User: What surface of the target does this minibinder cover? The target is a DUF4911 domain-containing protein from a Deltaproteobacteria bacterium.

Target: MPPLRSVQMNPETFKMKKHYLYIDPREIYFLKFILEGYDGLGVINTIDREKGLIRVVVPECQTEVFEMLVSALSEELRLIPADVEEGEGEVTTN

Starting binder: MSKIEEAKKLLEEYGLPYSEEYLELGDEIYELAKKAPEKVKRNISRLGKYGKIILAGVYMSRKAFIAMLSRRKISKEEAKELKKILKEILEEQ

The two are predicted to dock like this:
């Protein structure tokens, strides 16, 4: 198992996956804080602050860790998978 | 600033309750869980309703983990029990 505090960035595992989620808007800062604490797990962007729509970009090799964090936090932060078309909002989803 | 002081500032920023003993307990739980994540995973049911957050804690910073314990309203008494259980888990094969 790779080290818990590091991202294993082999060339074949450097692919990034986009995860769109709804979150309680008041919790965006807390999720950002949690993700910041795990170096290299993911980069979070707020797509729609009022609706609580966020995008987390995670290395493919870290998907299992990310999904475990989502599972552990889903009830408290009201994390719900969102179905967002990737091409439609690309310019406005920065 | 010590790692515990970083947690204290975060708890104050979010208005979350703590005591100095609570901070120390959270730090100890964090360190125990990080020592053997696979043992924690195999024994997650022994941690009761907090098992998932304890296991996820090995992927958080220390200050995030301690803040999450307070957000989950884990009492000082519950934290002491979690610490005891984690020590037992680490001593087993």
């Amino acid at each position: 198992m790779p080290p818990l505090r590091s991202v294993q960035m082999n060339p074949e595992t450097f692919k990034m996956k986009k995860h769109y989620l709804y979150i309680d808007p008041r919790e965006i800062y807390f999720l950002k804080f949690i993700l910041e604490g795990y170096d290299g797990l993911g980069v979070i962007n707020t797509i729609d602050r009022e609706k609580g729509l966020i995008r987390v970009v995670v290395p493919e090799c870290q998907t299992e860790v990310f999904e475990m964090l989502v599972s552990a936090l889903s009830e408290e932060l009201r994390l719900i998978p969102a179905d967002v078309e990737e091409g439609e909002g690309e310019v406005t989803t920065n | 600033m010590s790692k515990i002081e970083e947690a204290k500032k975060l708890l104050e920023e979010y208005g979350l309750p703590y005591s100095e003993e609570y901070l120390e307990l959270g730090d100890e739980i964090y360190e125990l869980a990080k020592k053997a994540p696979e043992k924690v995973k195999r024994n997650i049911s022994r941690l009761g309703k907090y098992g998932k957050i304890i296991l996820a804690g090995v992927y958080m910073s220390r200050k995030a983990f301690i803040a999450m314990l307070s957000r989950r309203k884990i009492s000082k008494e519950e934290a002491k029990e979690l610490k005891k259980i984690l020590k037992e888990i680490l001593e087993e094969q």

Expert: It covers a helical face where the target's Phe30, Phe33, Ile34, Tyr38, Val65, Met68, Leu69 and Leu73 form a hydrophobic patch, with acidic Glu27 and Glu76 at one end. All structures and binding effects here come from computation rather than measurement.

User: What does Met68His do to the binder?

Expert: Predicted binding is reduced. The binder's Met68, in helix 5, rests against the target's Phe30 and Leu73. With histidine there is no reliable binding pose, perhaps because a rigid, polar ring suits that greasy spot poorly.

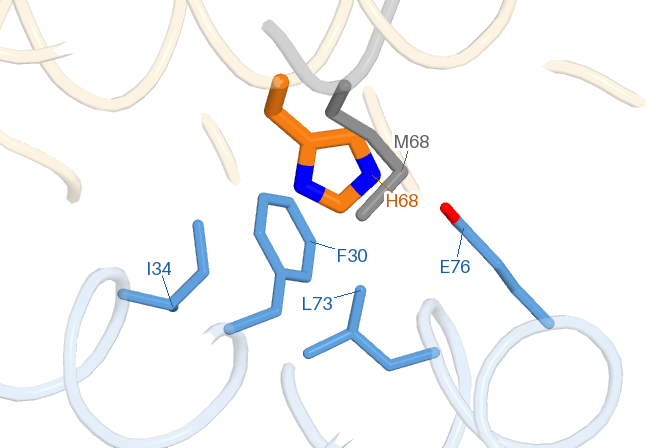
Met68His near target Phe30, Ile34, Leu73 and Glu76, with the old side chain gray, the new one orange and target residues blue. The close-ups each come from a single predicted structure, whose polar contacts are dashed; the description keeps to bonds found in a majority of the models.

User: And Tyr14Phe, in helix 1?

Expert: Predicted binding is essentially unchanged, so the parent sequence stays. Tyrosine lies against the target's Phe30 and hydrogen-bonds to its backbone. Phenylalanine gives up that bond but touches both Tyr29 and Phe30, suggesting the hydroxyl is dispensable.

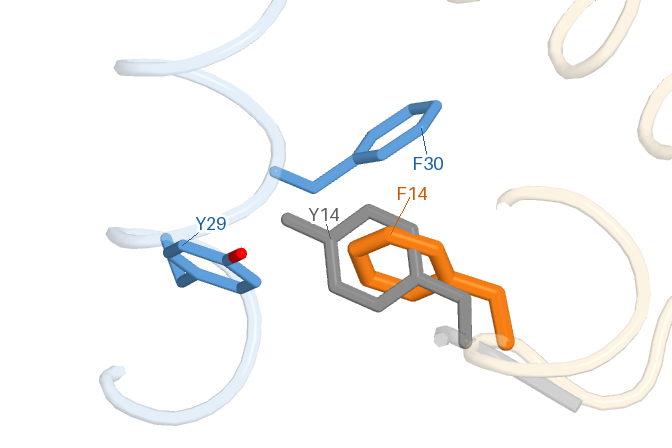
Tyr14Phe beside target Tyr29 and Phe30.

User: What about Met60Pro with Ala64Glu?

Expert: The pair underperforms badly in silico and yields no dependable pose. In the parent sequence, loop residue Met60 touches the target's Leu69, and Ala64 in helix 5 meets Ile34. Proline could distort the loop, or glutamate could bury a charge; their effects cannot be separated.

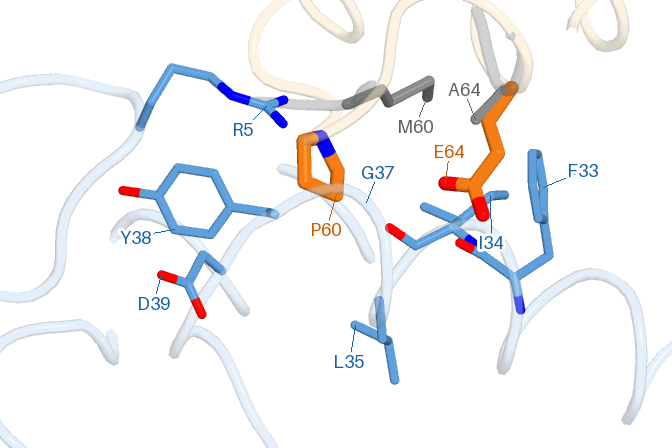
Met60Pro and Ala64Glu, overlaid on the earlier pose, near target Phe33, Ile34, Gly37 and Tyr38.

User: How does the binder's Leu69Ile fare?

Expert: It is about level by the score and is not kept. Neither side chain makes lasting contact with the target from this helix 5 position, and small contact shifts elsewhere have no evident net effect.

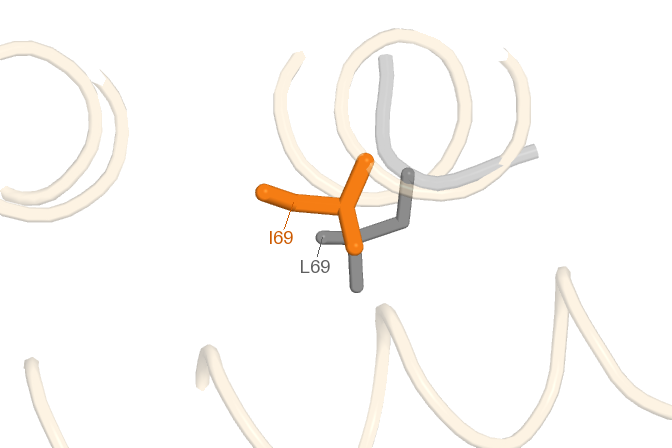
Leu69Ile, with no target residue close enough to draw.

User: Ala56Tyr together with Ser61Pro?

Expert: Predicted binding is weaker. Ala56, in helix 4, only grazes the target's Leu69 and Ala72, while Ser61 in the loop sits against Gly37. The variant has no convincing pose. Tyrosine may be too bulky, or proline may bend the loop unfavorably.

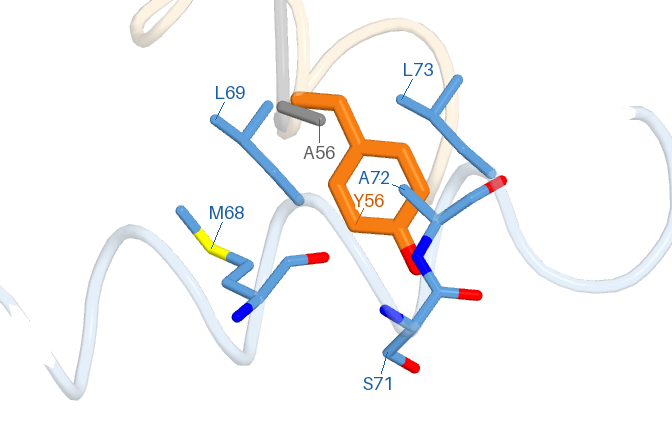
Ala56Tyr, overlaid on the earlier pose, near target Met68, Leu69, Ser71, Ala72 and Leu73.

User: What happens with Tyr14Met?

Expert: This variant outperforms in silico and becomes the parent sequence. Methionine loses tyrosine's hydrogen bond and contacts the target's Tyr29 and Phe30, while some packing elsewhere drops away. Phenylalanine reaches the same residues without a gain, so methionine's flexibility may let it fit those rings better.

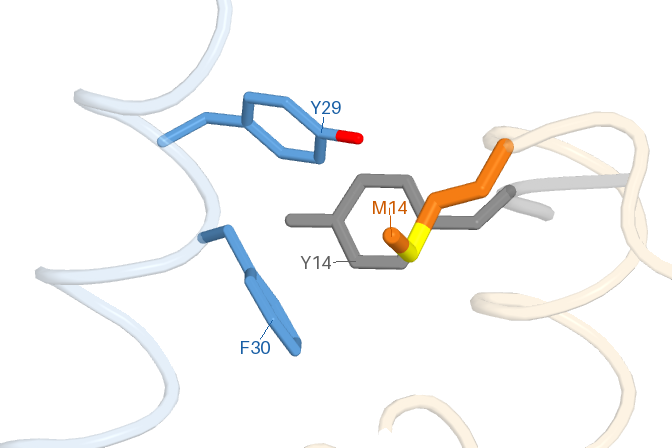
Tyr14Met beside target Tyr29 and Phe30.

User: Next, Tyr59Phe with Ala67Asn?

Expert: Predicted binding is much weaker, and no trustworthy pose emerges. Tyr59, in helix 4, normally lies against the target's Tyr38, Val65 and Met68, and Ala67, in helix 5, against Phe30. Removing the hydroxyl or pressing a polar amide against an aromatic ring could each be responsible.

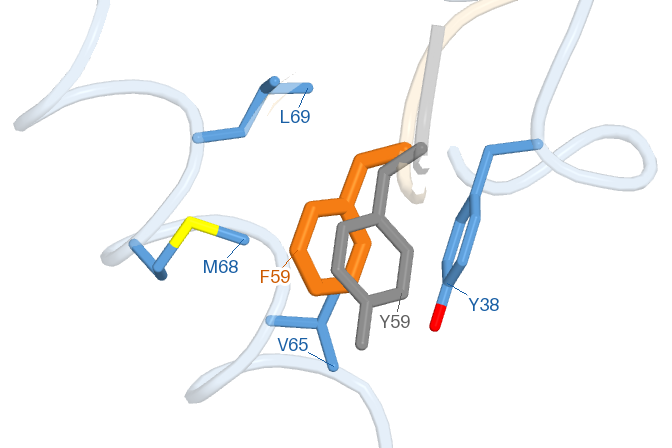
Tyr59Phe, overlaid on the earlier pose, near target Tyr38, Val65, Met68 and Leu69.

User: What does Met68His do now that Met14 is present?

Expert: It is far inferior by the score. Here the binder's Met68 touches the target's Phe30 and Glu76, and histidine again leaves the pose uncertain. Both backgrounds suggest a preference for a pliable, nonpolar side chain.

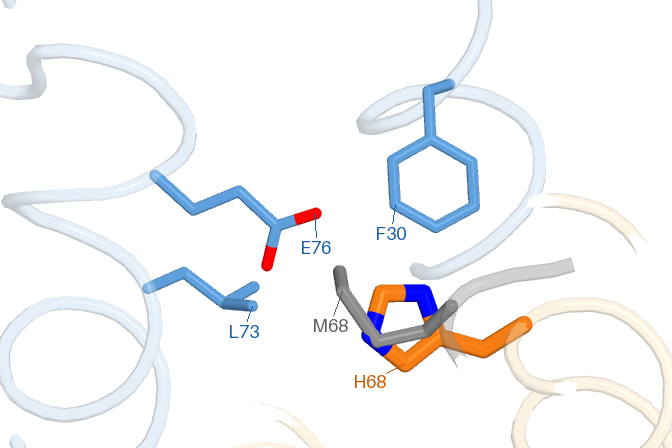
Met68His near target Phe30, Leu73 and Glu76.

User: And Leu10Gly with Arg72Lys?

Expert: Predicted binding is improved, and both mutations join the parent sequence. Glycine in helix 1 nearly abandons leucine's contact with the target's Phe33, which the binder's Met14 now reaches. Lysine in helix 5 preserves arginine's salt bridge to Glu76 and hydrogen bond to the Ala72 backbone.

Elsewhere, the binder's Lys41 pairs with target Glu64 and its Ile53 meets target Ala72, while its Met68 leaves Phe30 and Glu76. The gain may reflect this rearrangement, but neither mutation can be credited alone.

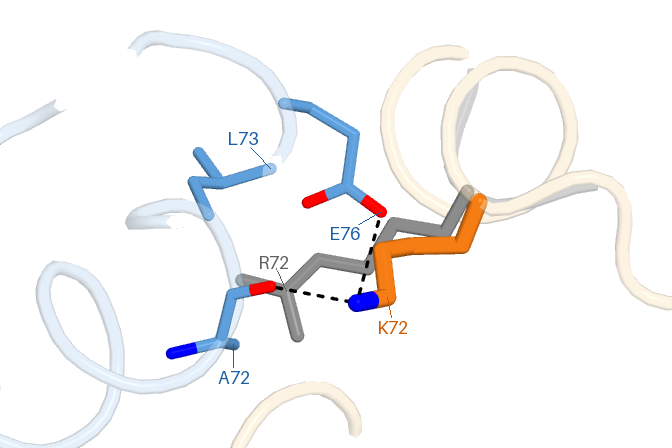
Arg72Lys, with the old binder overlaid on the new pose, near target Ala72, Leu73 and Glu76.

User: How about Lys41Ser with Arg71Phe?

Expert: Predicted binding is sharply reduced. Serine in helix 3 loses the salt bridge to the target's Glu64. Arg71, in helix 5, forms a salt bridge with Glu27, lies against Phe30 and Glu76, and hydrogen-bonds to the Glu76 backbone. Phenylalanine adds packing with Leu73 and Leu77 but makes neither polar bond. Extra packing apparently cannot offset the combined losses.

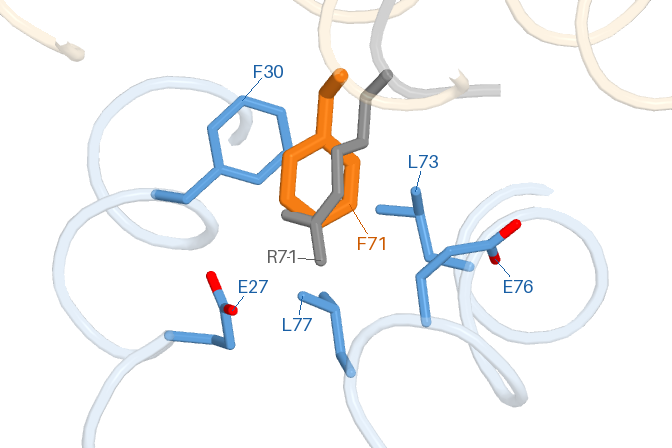
Arg71Phe among target Glu27, Phe30, Leu73, Glu76 and Leu77.

User: What does Ala64Trp do?

Expert: It underperforms heavily in silico. Alanine's methyl group sits against the target's Ile34, whereas tryptophan gives no credible pose. There is probably too little room for its large ring.

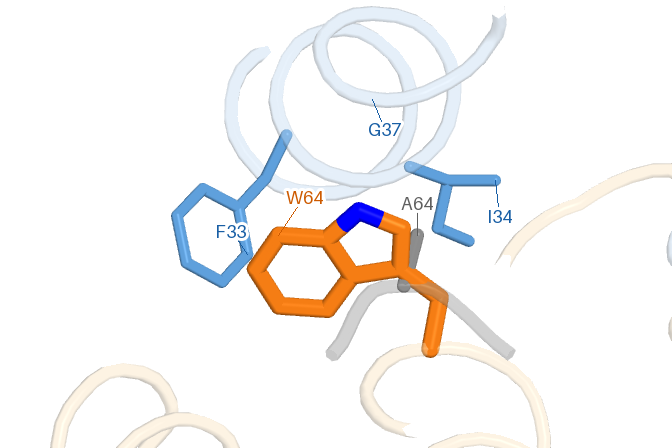
Ala64Trp near target Phe33, Ile34 and Gly37.

User: And Arg71Glu?

Expert: Predicted binding is far weaker, without a reliable pose. The mutation replaces the positive partner of the target's Glu27 with a negative charge, which both Glu27 and Glu76 would likely repel.

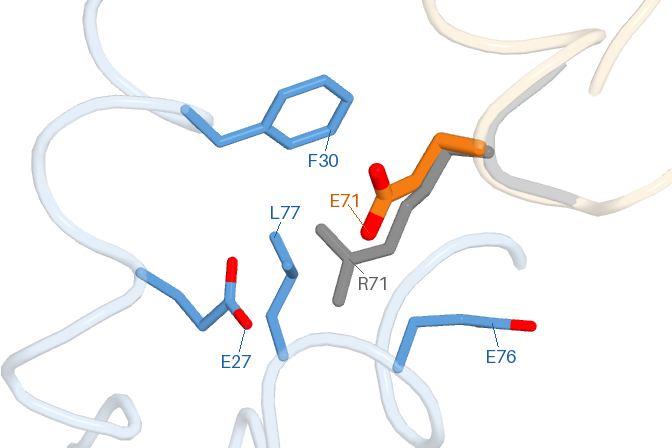
Arg71Glu, overlaid on the earlier pose, near target Glu27, Phe30, Glu76 and Leu77.

User: What about Arg71Ser?

Expert: Serine is also greatly inferior by the score. It still touches the target's Phe30 but loses the Glu27 salt bridge and the contacts with Glu76. Since serine is neutral, repulsion cannot be the whole story: arginine's own charge and reach appear to matter.

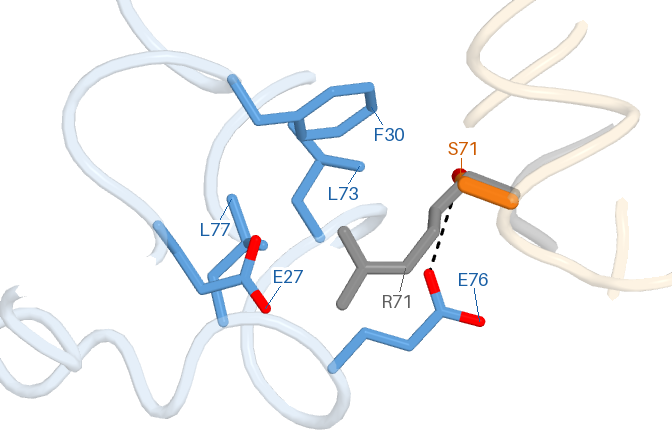
Arg71Ser near target Glu27, Phe30, Leu73, Glu76 and Leu77.

User: Lys63Phe together with Arg71Leu?

Expert: Predicted binding drops steeply. Phenylalanine in helix 5 keeps lysine's contact with the target's Phe33 and adds Gly37. Leucine nestles against Phe30, Glu76 and Leu77 but lacks arginine's polar bonds. That loss fits the other results at position 71, though Lys63Phe's share is unknown.

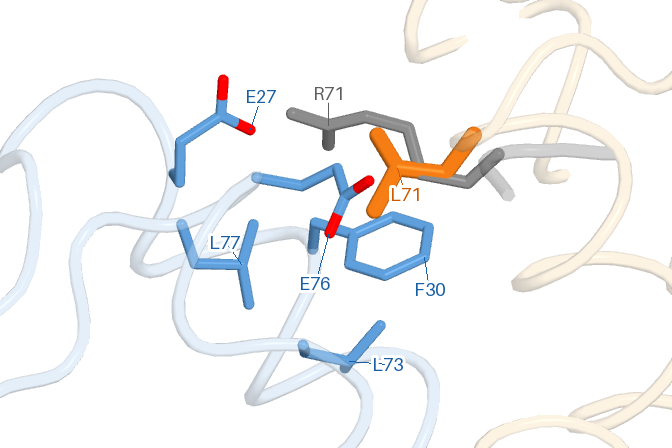
Arg71Leu among target Glu27, Phe30, Leu73, Glu76 and Leu77.

User: And Tyr59Phe with Lys63Ala?

Expert: This pair underperforms by a wide margin in silico. Position 59 keeps the target's Val65 and gains Tyr38, but alanine hardly reaches Phe33, which lysine covers. The binder's Met60, Ala67 and Met68 also lose packing, although its Ala64 gains Phe33. Both variants containing Tyr59Phe fare poorly, yet neither isolates it.

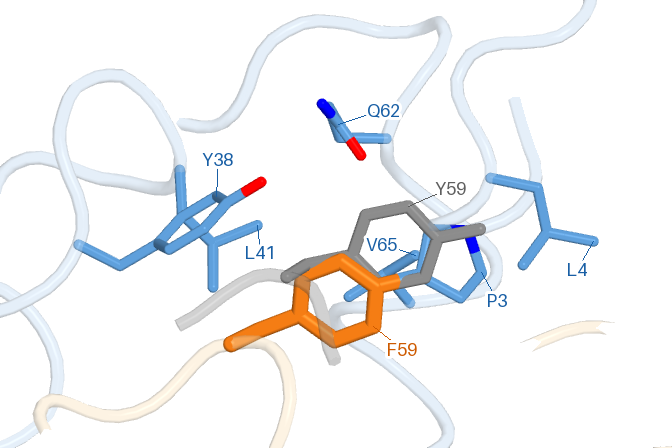
Tyr59Phe near target Tyr38, Leu41, Gln62 and Val65.

User: What does Ala56Pro do?

Expert: Predicted binding is stronger, and the mutation is kept. Proline retains the contacts that alanine has by now with the target's Met68 and Leu69, and its backbone accepts a hydrogen bond from Tyr38. The binder's Met14 gains a backbone hydrogen bond to Tyr29, while its Lys41 salt bridge and Ile53 contact disappear.

The Tyr38 bond also appears with alanine in variants that bring no gain, so it is unlikely to be the full explanation. Proline's compact ring may fit snugly or steady the local backbone.

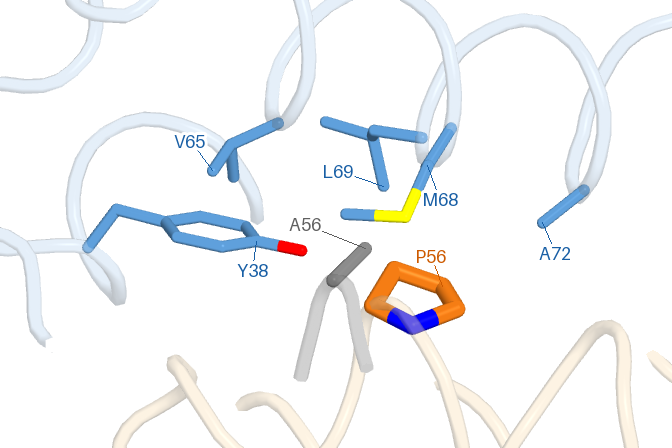
Ala56Pro near target Tyr38, Val65, Met68, Leu69 and Ala72.

User: Which design comes out best overall?

Expert: The one carrying Leu10Gly, Tyr14Met, Ala56Pro and Arg72Lys. It is far superior to the start by the score, with a confidently predicted interface.

Final binder: MSKIEEAKKGLEEMGLPYSEEYLELGDEIYELAKKAPEKVKRNISRLGKYGKIILPGVYMSRKAFIAMLSRKKISKEEAKELKKILKEILEEQ

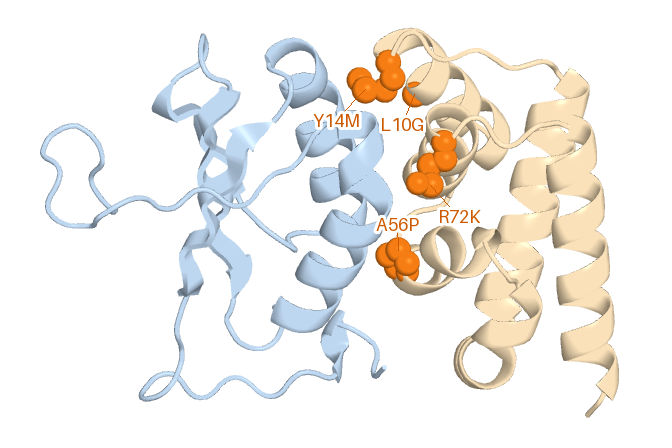
The final complex, with the target pale blue, the binder pale orange and side chains that differ from the start as orange spheres.

User: So what does this target want from a binder?

Expert: The predictions favor a close-fitting, largely nonpolar surface with positive charge at the acidic end. Binder position 71 wants arginine, reaching the target's Glu27 and Glu76, with lysine or arginine at 72 also pairing with Glu76. Flexible methionine suits position 14, against the target's Tyr29, Phe30 and Phe33, and position 68, against Leu73. Compact side chains suit the close contacts: proline at 56 against the target's Met68 and Leu69, and alanine at 64 against Ile34.

The binder's Tyr59, Met60, Ser61, Lys63 and Ala67 cover the stretch from target Phe33 to Tyr38, along with Val65. They seem worth keeping, though the evidence comes only from paired mutations. The predictions argue against bulk at 64, histidine at 68, and trading Arg71 for an acidic, small or purely hydrophobic residue.